# Reshaping a nanobody interface against a Clostridium BIG2 domain-containing protein

The target was a BIG2 domain-containing protein from Clostridium: MDISFYSGDSRNLVISVTDENNNAINLNSATIKWVLIDNKDSAILSKEVGNGIKITNPTSGQFTISVLAQDTKNLEGNYKHMARVTTSSGESSIVLTGSINIMKSLI

The starting nanobody, numbered sequentially rather than by an antibody scheme, was: QVQLQESGGGLVQPGGSLRLSCAASGDVSSIRLVGWYRQSPGKQRELVATINRGGLKAHVYSVKGRFTISRENAKNAWYLQMNSLKPEDTGVYYCHALDDSYRYSWGQGTQVTVSS

Backbone model:
């Protein structure tokens, strides 16, 4: 049985950002925001650089989103998620999105 | 609203390559971001890579250097080039789109099997 994402699980998502030619985007001094969004389009969990997001290798365009056990302990269901990167030059765009299904943990 | 159709899955030996394609139809000018997700047996669907309207790409670290997302705007098509395939890359790969109204669209999935 492979590991599933359950309420109370912790997860690190390590992301590399490049331009269209696969050149790394320099993330020095960038801001990054990530949100988990419920079915009413409300952000129910937010992360940002310095609070749940770490720019782990800025010259390689790498950042890590940390979702902690306490963040998901009381969550169940299908959620949308998105991340926005704003570079030091002021360019800002959504760089990832998708769905996360959180299953209820009995323990 | 956008409709997505994946193709290009199949059986391949370890070390091999595949190129997945995702063709979009409908209100394709509204697409803000396209991504590939995969679901291995018994696991959650997980992010693989995205490319947004401005051309910025994101890849999860585990596929960096092996997988590359790209697009062909004239054909409303997106691709996932998968090189150096490993058995753990086995799964159903889904194309995903975010539109300007924050509506999500998913394709039906295409099976990738990496097996000796």
């Amino acid at each position: 049985m492979d590991i599933s994402f359950y309420s109370g699980d912790s997860r690190n998502l390590v992301i590399s950002v490049t331009d269209e030619n696969n050149n790394a985007i320099n993330l020095n001094s960038a801001t990054i925001k990530w949100v988990l969004i419920d079915n009413k389009d409300s952000a129910i969990l937010s992360k940002e650089v310095g609070n749940g997001i770490k720019i782990t290798n800025p010259t390689s365009g790498q950042f890590t989103i940390s979702v902690l056990a306490q963040d998901t302990k009381n969550l169940e269901g299908n959620y949308k998620h998105m991340a926005r990167v704003t570079t030091s030059s002021g360019e800002s765009s959504i760089v990832l999105t998708g769905s996360i299904n959180i299953m209820k943990s009995l323990i | 609203q956008v409709q997505l159709q994946e193709s290009g899955g199949g059986l391949v030996q370890p070390g091999g390559s595949l190129r997945l394609s995702c063709a979009a139809s409908g209100d394709v000018s509204s697409i803000r971001l396209v991504g590939w997700y995969r679901q291995s047996p018994g696991k959650q669907r997980e992010l693989v890579a995205t490319i947004n309207r401005g051309g910025l790409k994101a890849h999860v670290y585990s596929v960096k250097g092996r997988f590359t997302i790209s697009r062909e705007n004239a054909k409303n098509a997106w691709y996932l080039q998968m090189n150096s395939l490993k058995p753990e890359d086995t799964g159903v790969y889904y194309c995903h789109a975010l539109d300007d109204s924050y509506r999500y669209s998913w394709g039906q999935g295409t099976q990738v099997t990496v097996s000796s």

All structures and binding changes described here were computed predictions, not laboratory observations.

## The three binding loops

The first design carried R32L/L98Y, and its interface was predicted to bind better. In CDR1, R32 had sat near the target's R84, whereas leucine made no steady contact. In CDR3, Y98 kept the packing against target M82 and T97 but lost I94. Relief of charge repulsion was a plausible cause, though neither swap was tested alone. This design became the reference, the best so far and the base for further swaps.

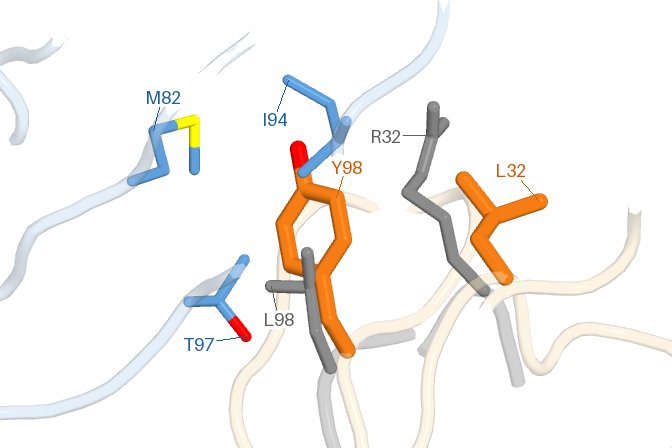
R32L/L98Y near target M82, I94 and T97, with old side chains gray, new ones orange and target residues blue. These views use one predicted model apiece and draw its polar contacts as dashes; a bond that most other predictions lack is treated as absent in the text.

Once G54D/A58V was introduced in CDR2, the modelled interaction strengthened. Valine packed against target I15 and V95, which alanine had only grazed, suggesting better coverage of a hydrophobic patch. D54 added a faint contact with target S93. Both swaps entered the reference.

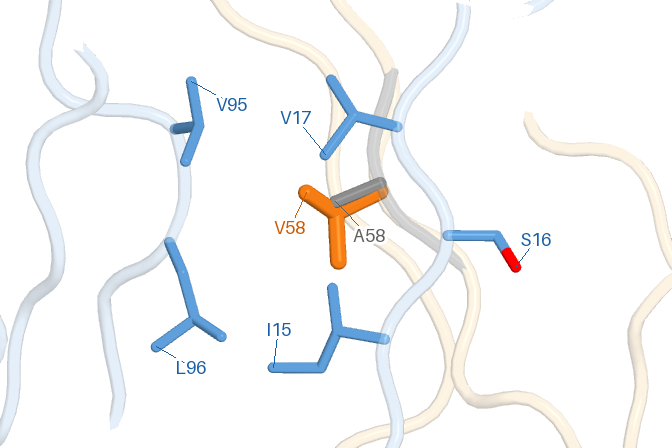
A58V beside target I15, V95 and L96.

The binding prediction for G55F/K57Q was a large loss. Binder G55 and K57 had formed backbone hydrogen bonds with target E20 and T18, respectively. The variant could not be placed reliably, so disruption of that pairing remained an inference.

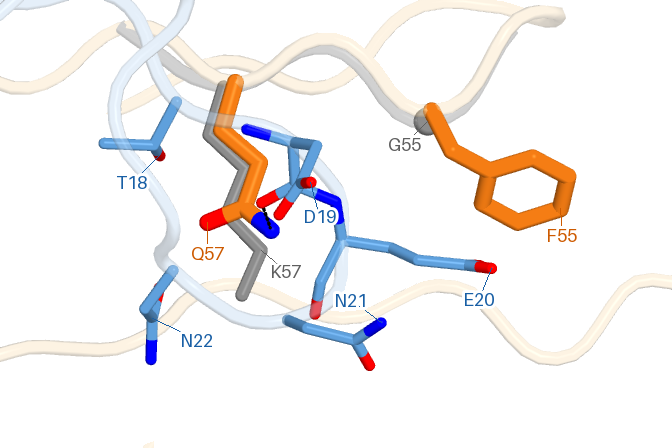
G55F/K57Q beside target T18, E20 and N22.

My read of the prediction for L33M/V58A/Y104F was a steep drop in affinity. M33 retained leucine's contacts, but A58 loosened the packing on target I15 and V95. Binder F104 and framework Y37 also lacked the earlier hydrogen bonds to target H81. Either loss could have contributed.

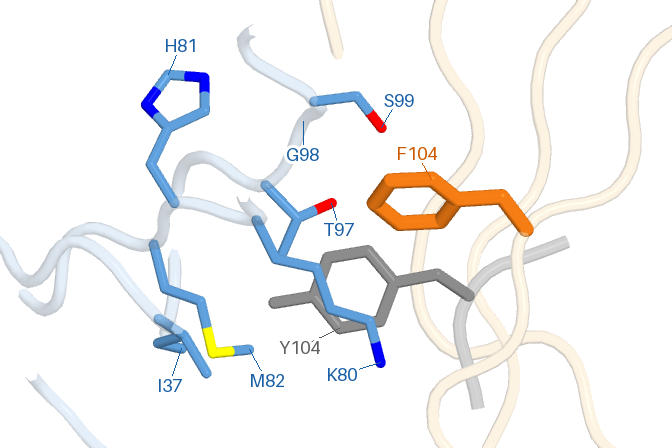
Y104F among target K80, H81, M82 and G98.

When Y98W/Y102G/Y104E was introduced in CDR3, the computed complex was tighter. W98 lay against target K80, T97 and G98, surface previously covered by binder Y104, while E104 hydrogen-bonded to target S99. Position 102 still only brushed the target. Framework Y37 lost two hydrogen bonds, but it and R45 gained contacts with target I3. All three swaps joined the reference.

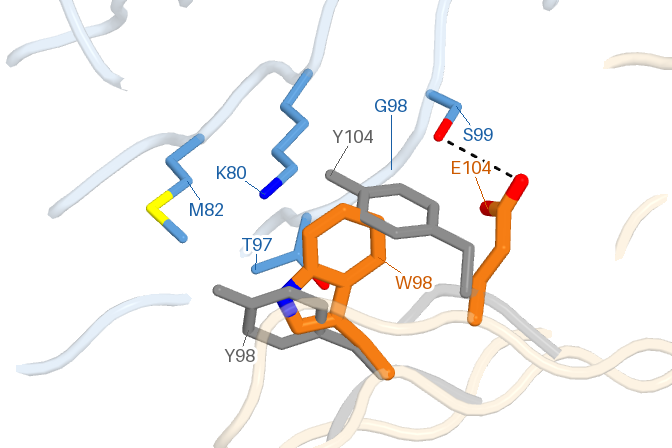
Y98W/Y104E near target K80, T97 and S99, with the old binder overlaid on the new pose.

For V58A/W98Y, the interface was predicted to bind about as well as the reference, which was kept. A58 made lighter contact than valine, and Y98 exchanged target K80 and G98 for M82. New packing by binder L33 and E104 may have compensated.

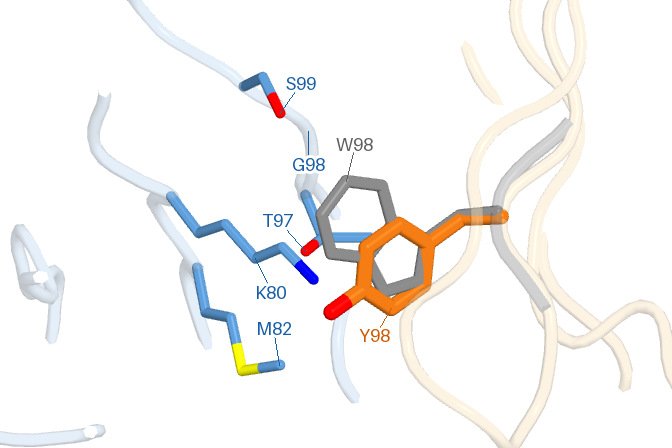
W98Y near target K80, M82 and T97.

## CDR2 along the target's strand

Once T50D/L56G/K57Y was introduced, the predicted interaction weakened sharply, leaving no dependable structure. T50 had hydrogen-bonded to the backbone of target V95, L56 had covered target I25 and V95, and K57 had engaged target T18, E20 and N22. Burying a charge, removing packing or crowding the loop could each have hurt.

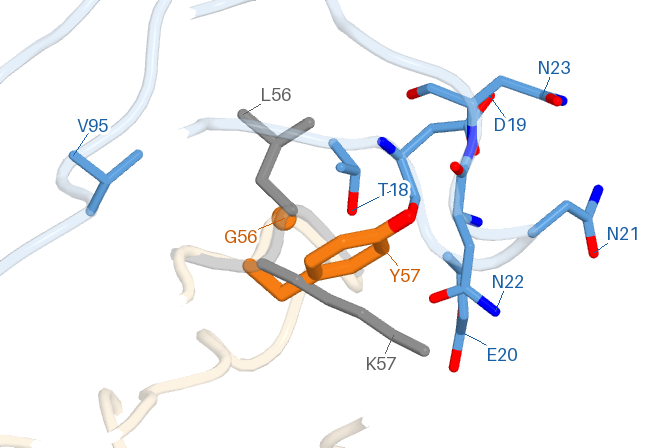
L56G/K57Y overlaid on the earlier pose, near target T18, E20 and V95.

The computed call for K57Y/W98Q was a heavy loss. The swaps replaced the lysine lying against target E20 and the aromatic ring covering target K80, T97 and G98. With the variant's placement uncertain, its contacts offered no explanation.

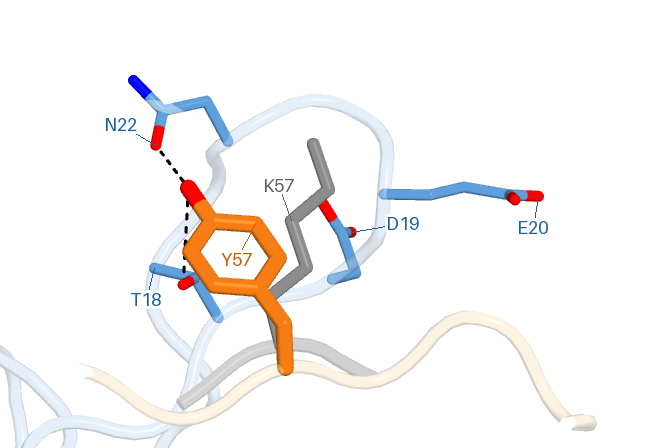
K57Y beside target T18, E20 and N22.

For I51N/L56R/H59Y, the model pointed to much lower affinity. N51 lost a marginal contact, yet R56 added hydrogen bonds to target V85, E91 and S93, and Y59 added one to target N22. Elsewhere, framework contacts with target D2 and I3 disappeared, and binder E104 approached the like-charged D2. Those costs may have outweighed the extra bonds.

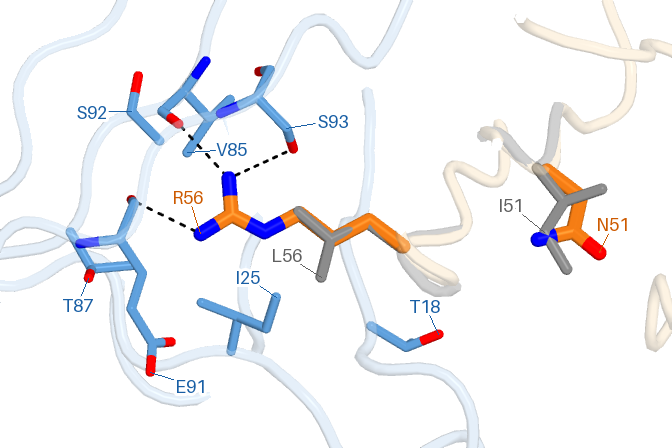
I51N/L56R near target I25, V85, E91 and S93.

## The CDR2 and CDR3 footprints

With V58A/E104Y, the modelled complex was far weaker. A58 again packed lightly, and framework contacts with target D2 and I3 were lost. Y104 traded the bond to target S99 for one to H81 and packing on K80, T97 and G98. Binder W98 already used that surface, so the rings may have competed.

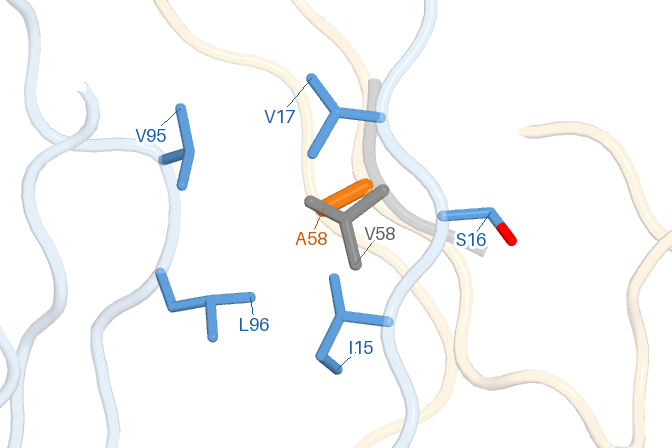
V58A beside target I15, V95 and L96.

The G55P/L56F variant was predicted to bind much worse and had no trustworthy pose. Proline lacks glycine's backbone NH and flexibility, which may have disturbed pairing with target E20. Phenylalanine may also have fitted poorly against target I25 and V95.

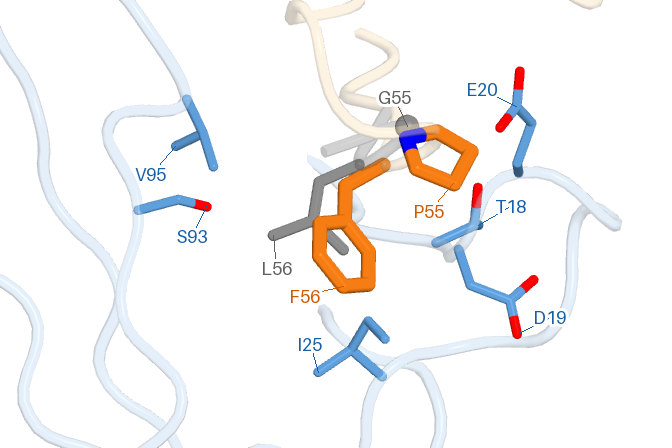
G55P/L56F overlaid on the earlier pose, near target E20, I25 and V95.

Once N52I/K57H/E104Y was introduced, the computed interaction weakened greatly. Isoleucine could not reproduce asparagine's side-chain hydrogen bonds to target S93 and I94, and the other swaps altered the partners of target N22 and S99. The structure was too uncertain to show what changed.

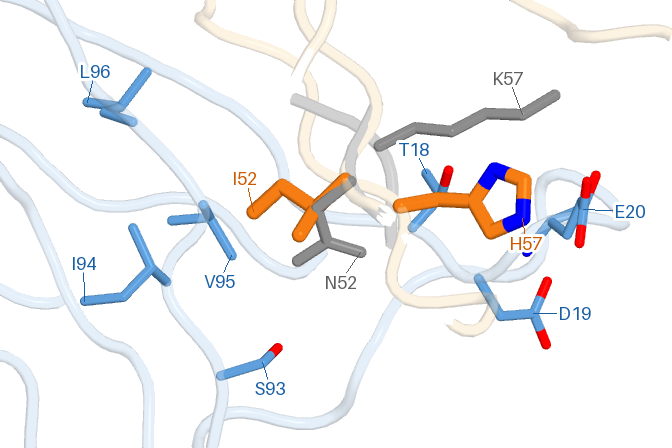
N52I/K57H overlaid on the earlier pose, near target E20, S93 and I94.

The binding prediction for D54G/V58A/W98Y was a large loss. Because V58A/W98Y had been roughly neutral, this comparison singled out D54G, at least in that background. Aspartate had only skimmed target S92 and S93, and glycine made no lasting contact, so the contacts did not explain the size of the effect.

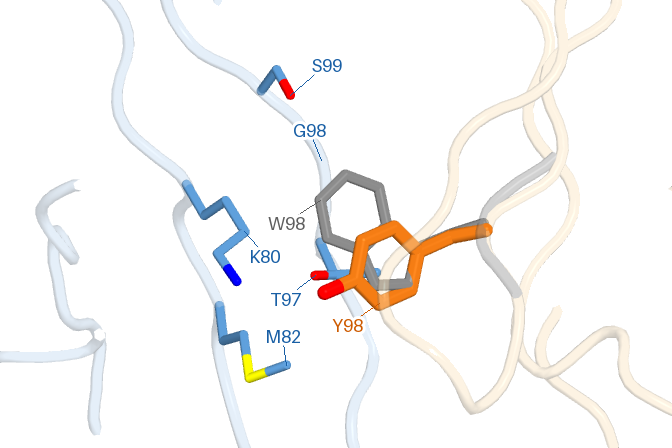
W98Y beside target K80, M82 and G98.

I read the model's result for N52Y/L56F/E104D as a major fall in affinity. No reliable pose emerged. Two aromatic rings may have crowded CDR2 near target I94 and V95, while the shorter aspartate may have struggled to reach target S99.

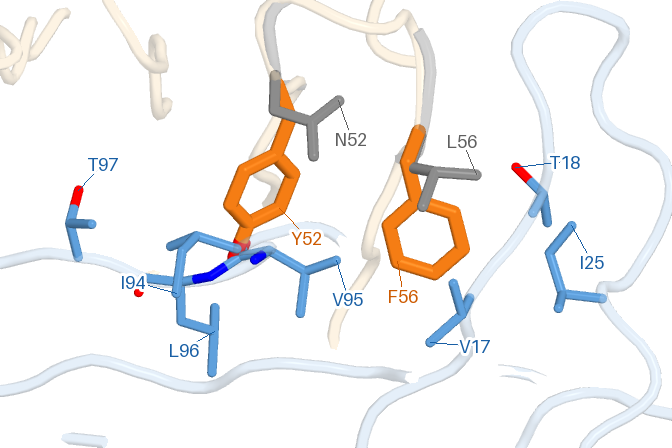
N52Y/L56F overlaid on the earlier pose, near target I25, I94 and V95.

When D54T/E104R was introduced, the predicted complex was much weaker. T54 still grazed target S93, and R104 kept the bond to target S99 while forming a salt bridge with D2. However, binder L33, Y37 and Q44 lost their packing on target L96, I3 and D2, respectively. An attractive new charge pair was not enough.

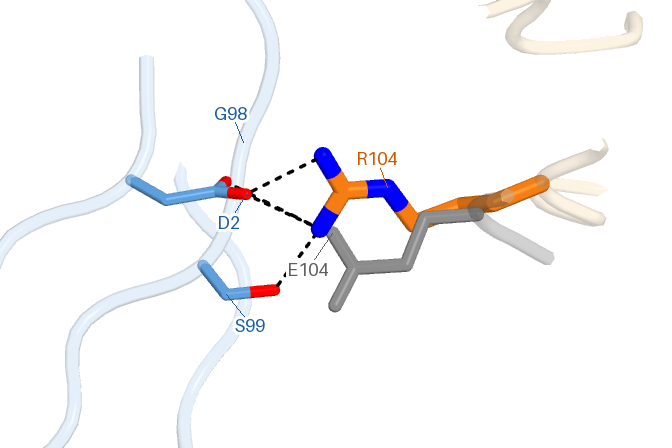
E104R near target D2, G98 and S99.

## Around target V95 and the E20 loop

For T50I/G55K/V58K, the interface was expected to bind far worse, and its geometry was unresolved. The swaps removed a hydroxyl near the backbone of target V95, replaced the flexible glycine paired with target E20, and put a charge where valine had met hydrophobic side chains. Each was a plausible liability.

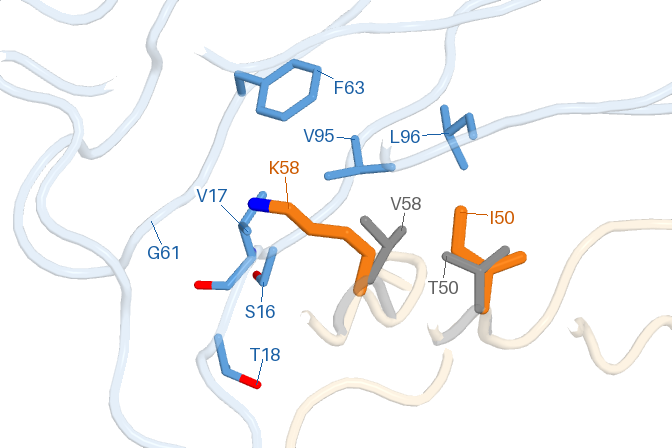
T50I/V58K overlaid on the earlier pose, near target S16, V95 and L96.

Once L33Y/I51T was introduced, the modelled interaction weakened severely. L33 had rested on target V95 and L96, whereas I51 had scarcely reached target E20. Tyrosine may have been too bulky, or threonine may have unsettled CDR2, but there was no credible pose to distinguish these ideas.

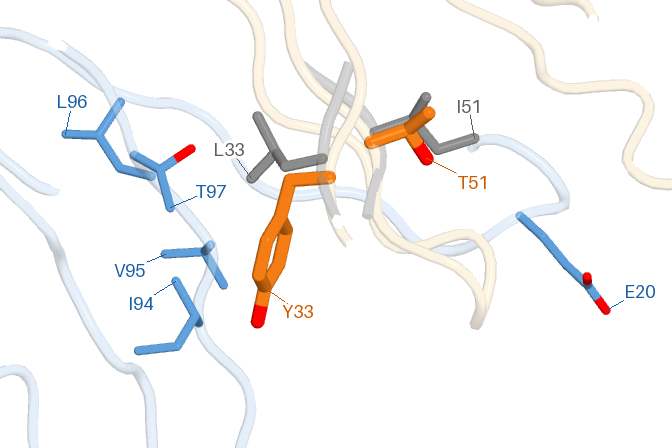
L33Y/I51T near target E20, V95 and L96.

The computed call for D54N/K57S was a large loss. S57 kept the backbone pairing with target T18 and added another bond to it, but lost lysine's contacts with target E20 and N22. N54, now uncharged, touched the target only lightly. Either swap could have mattered, and the reference stood.

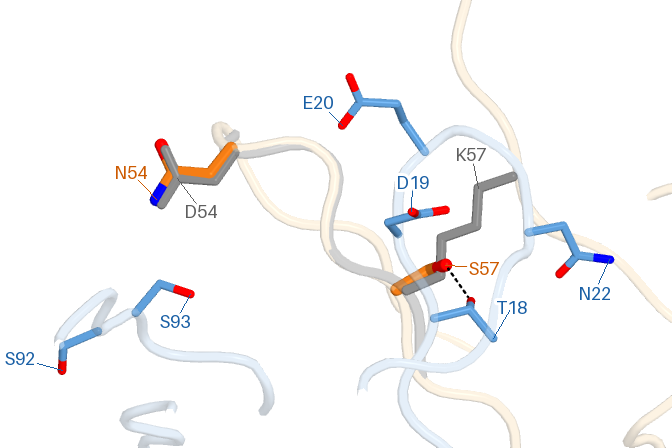
D54N/K57S near target T18, E20, N22 and S93.

## The whole interface

The best design carried R32L/G54D/A58V/L98W/Y102G/Y104E. It was predicted to bind far better than the starting nanobody, with a confidently modelled interface.

Its sequence was: QVQLQESGGGLVQPGGSLRLSCAASGDVSSILLVGWYRQSPGKQRELVATINRDGLKVHVYSVKGRFTISRENAKNAWYLQMNSLKPEDTGVYYCHAWDDSGRESWGQGTQVTVSS

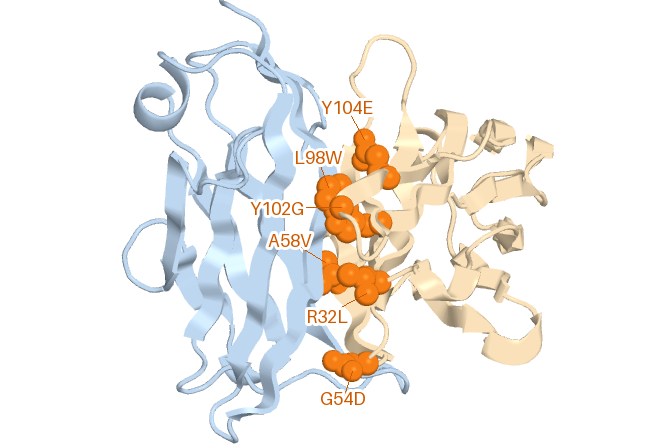
The final complex, with the target pale blue, the binder pale orange and side chains differing from the start as orange spheres.

The predictions favored a binder whose G55, K57, H59 and Y61 paired backbone to backbone with target E20, T18, S16 and V14, supported by a salt bridge from binder R71 to E20. Around this core, they favored polar T50 and N52 for hydrogen bonding, aspartate at 54, and aliphatic L33, L56 and V58 against the hydrophobic surface around target V95.

In CDR3, the preferred combination was an aromatic residue at 98 over target T97 and glutamate at 104 beside target S99, with framework Y37, Q44 and R45 meeting the target's N-terminal residues.

The predictions argued against bulky or charged replacements in the packed part of CDR2, and possibly against a positive charge at binder position 32. Every design that replaced binder G55 or K57 fared far worse in the model, although always alongside other swaps. Extra hydrogen bonds or a new salt bridge did not by themselves ensure better predicted binding.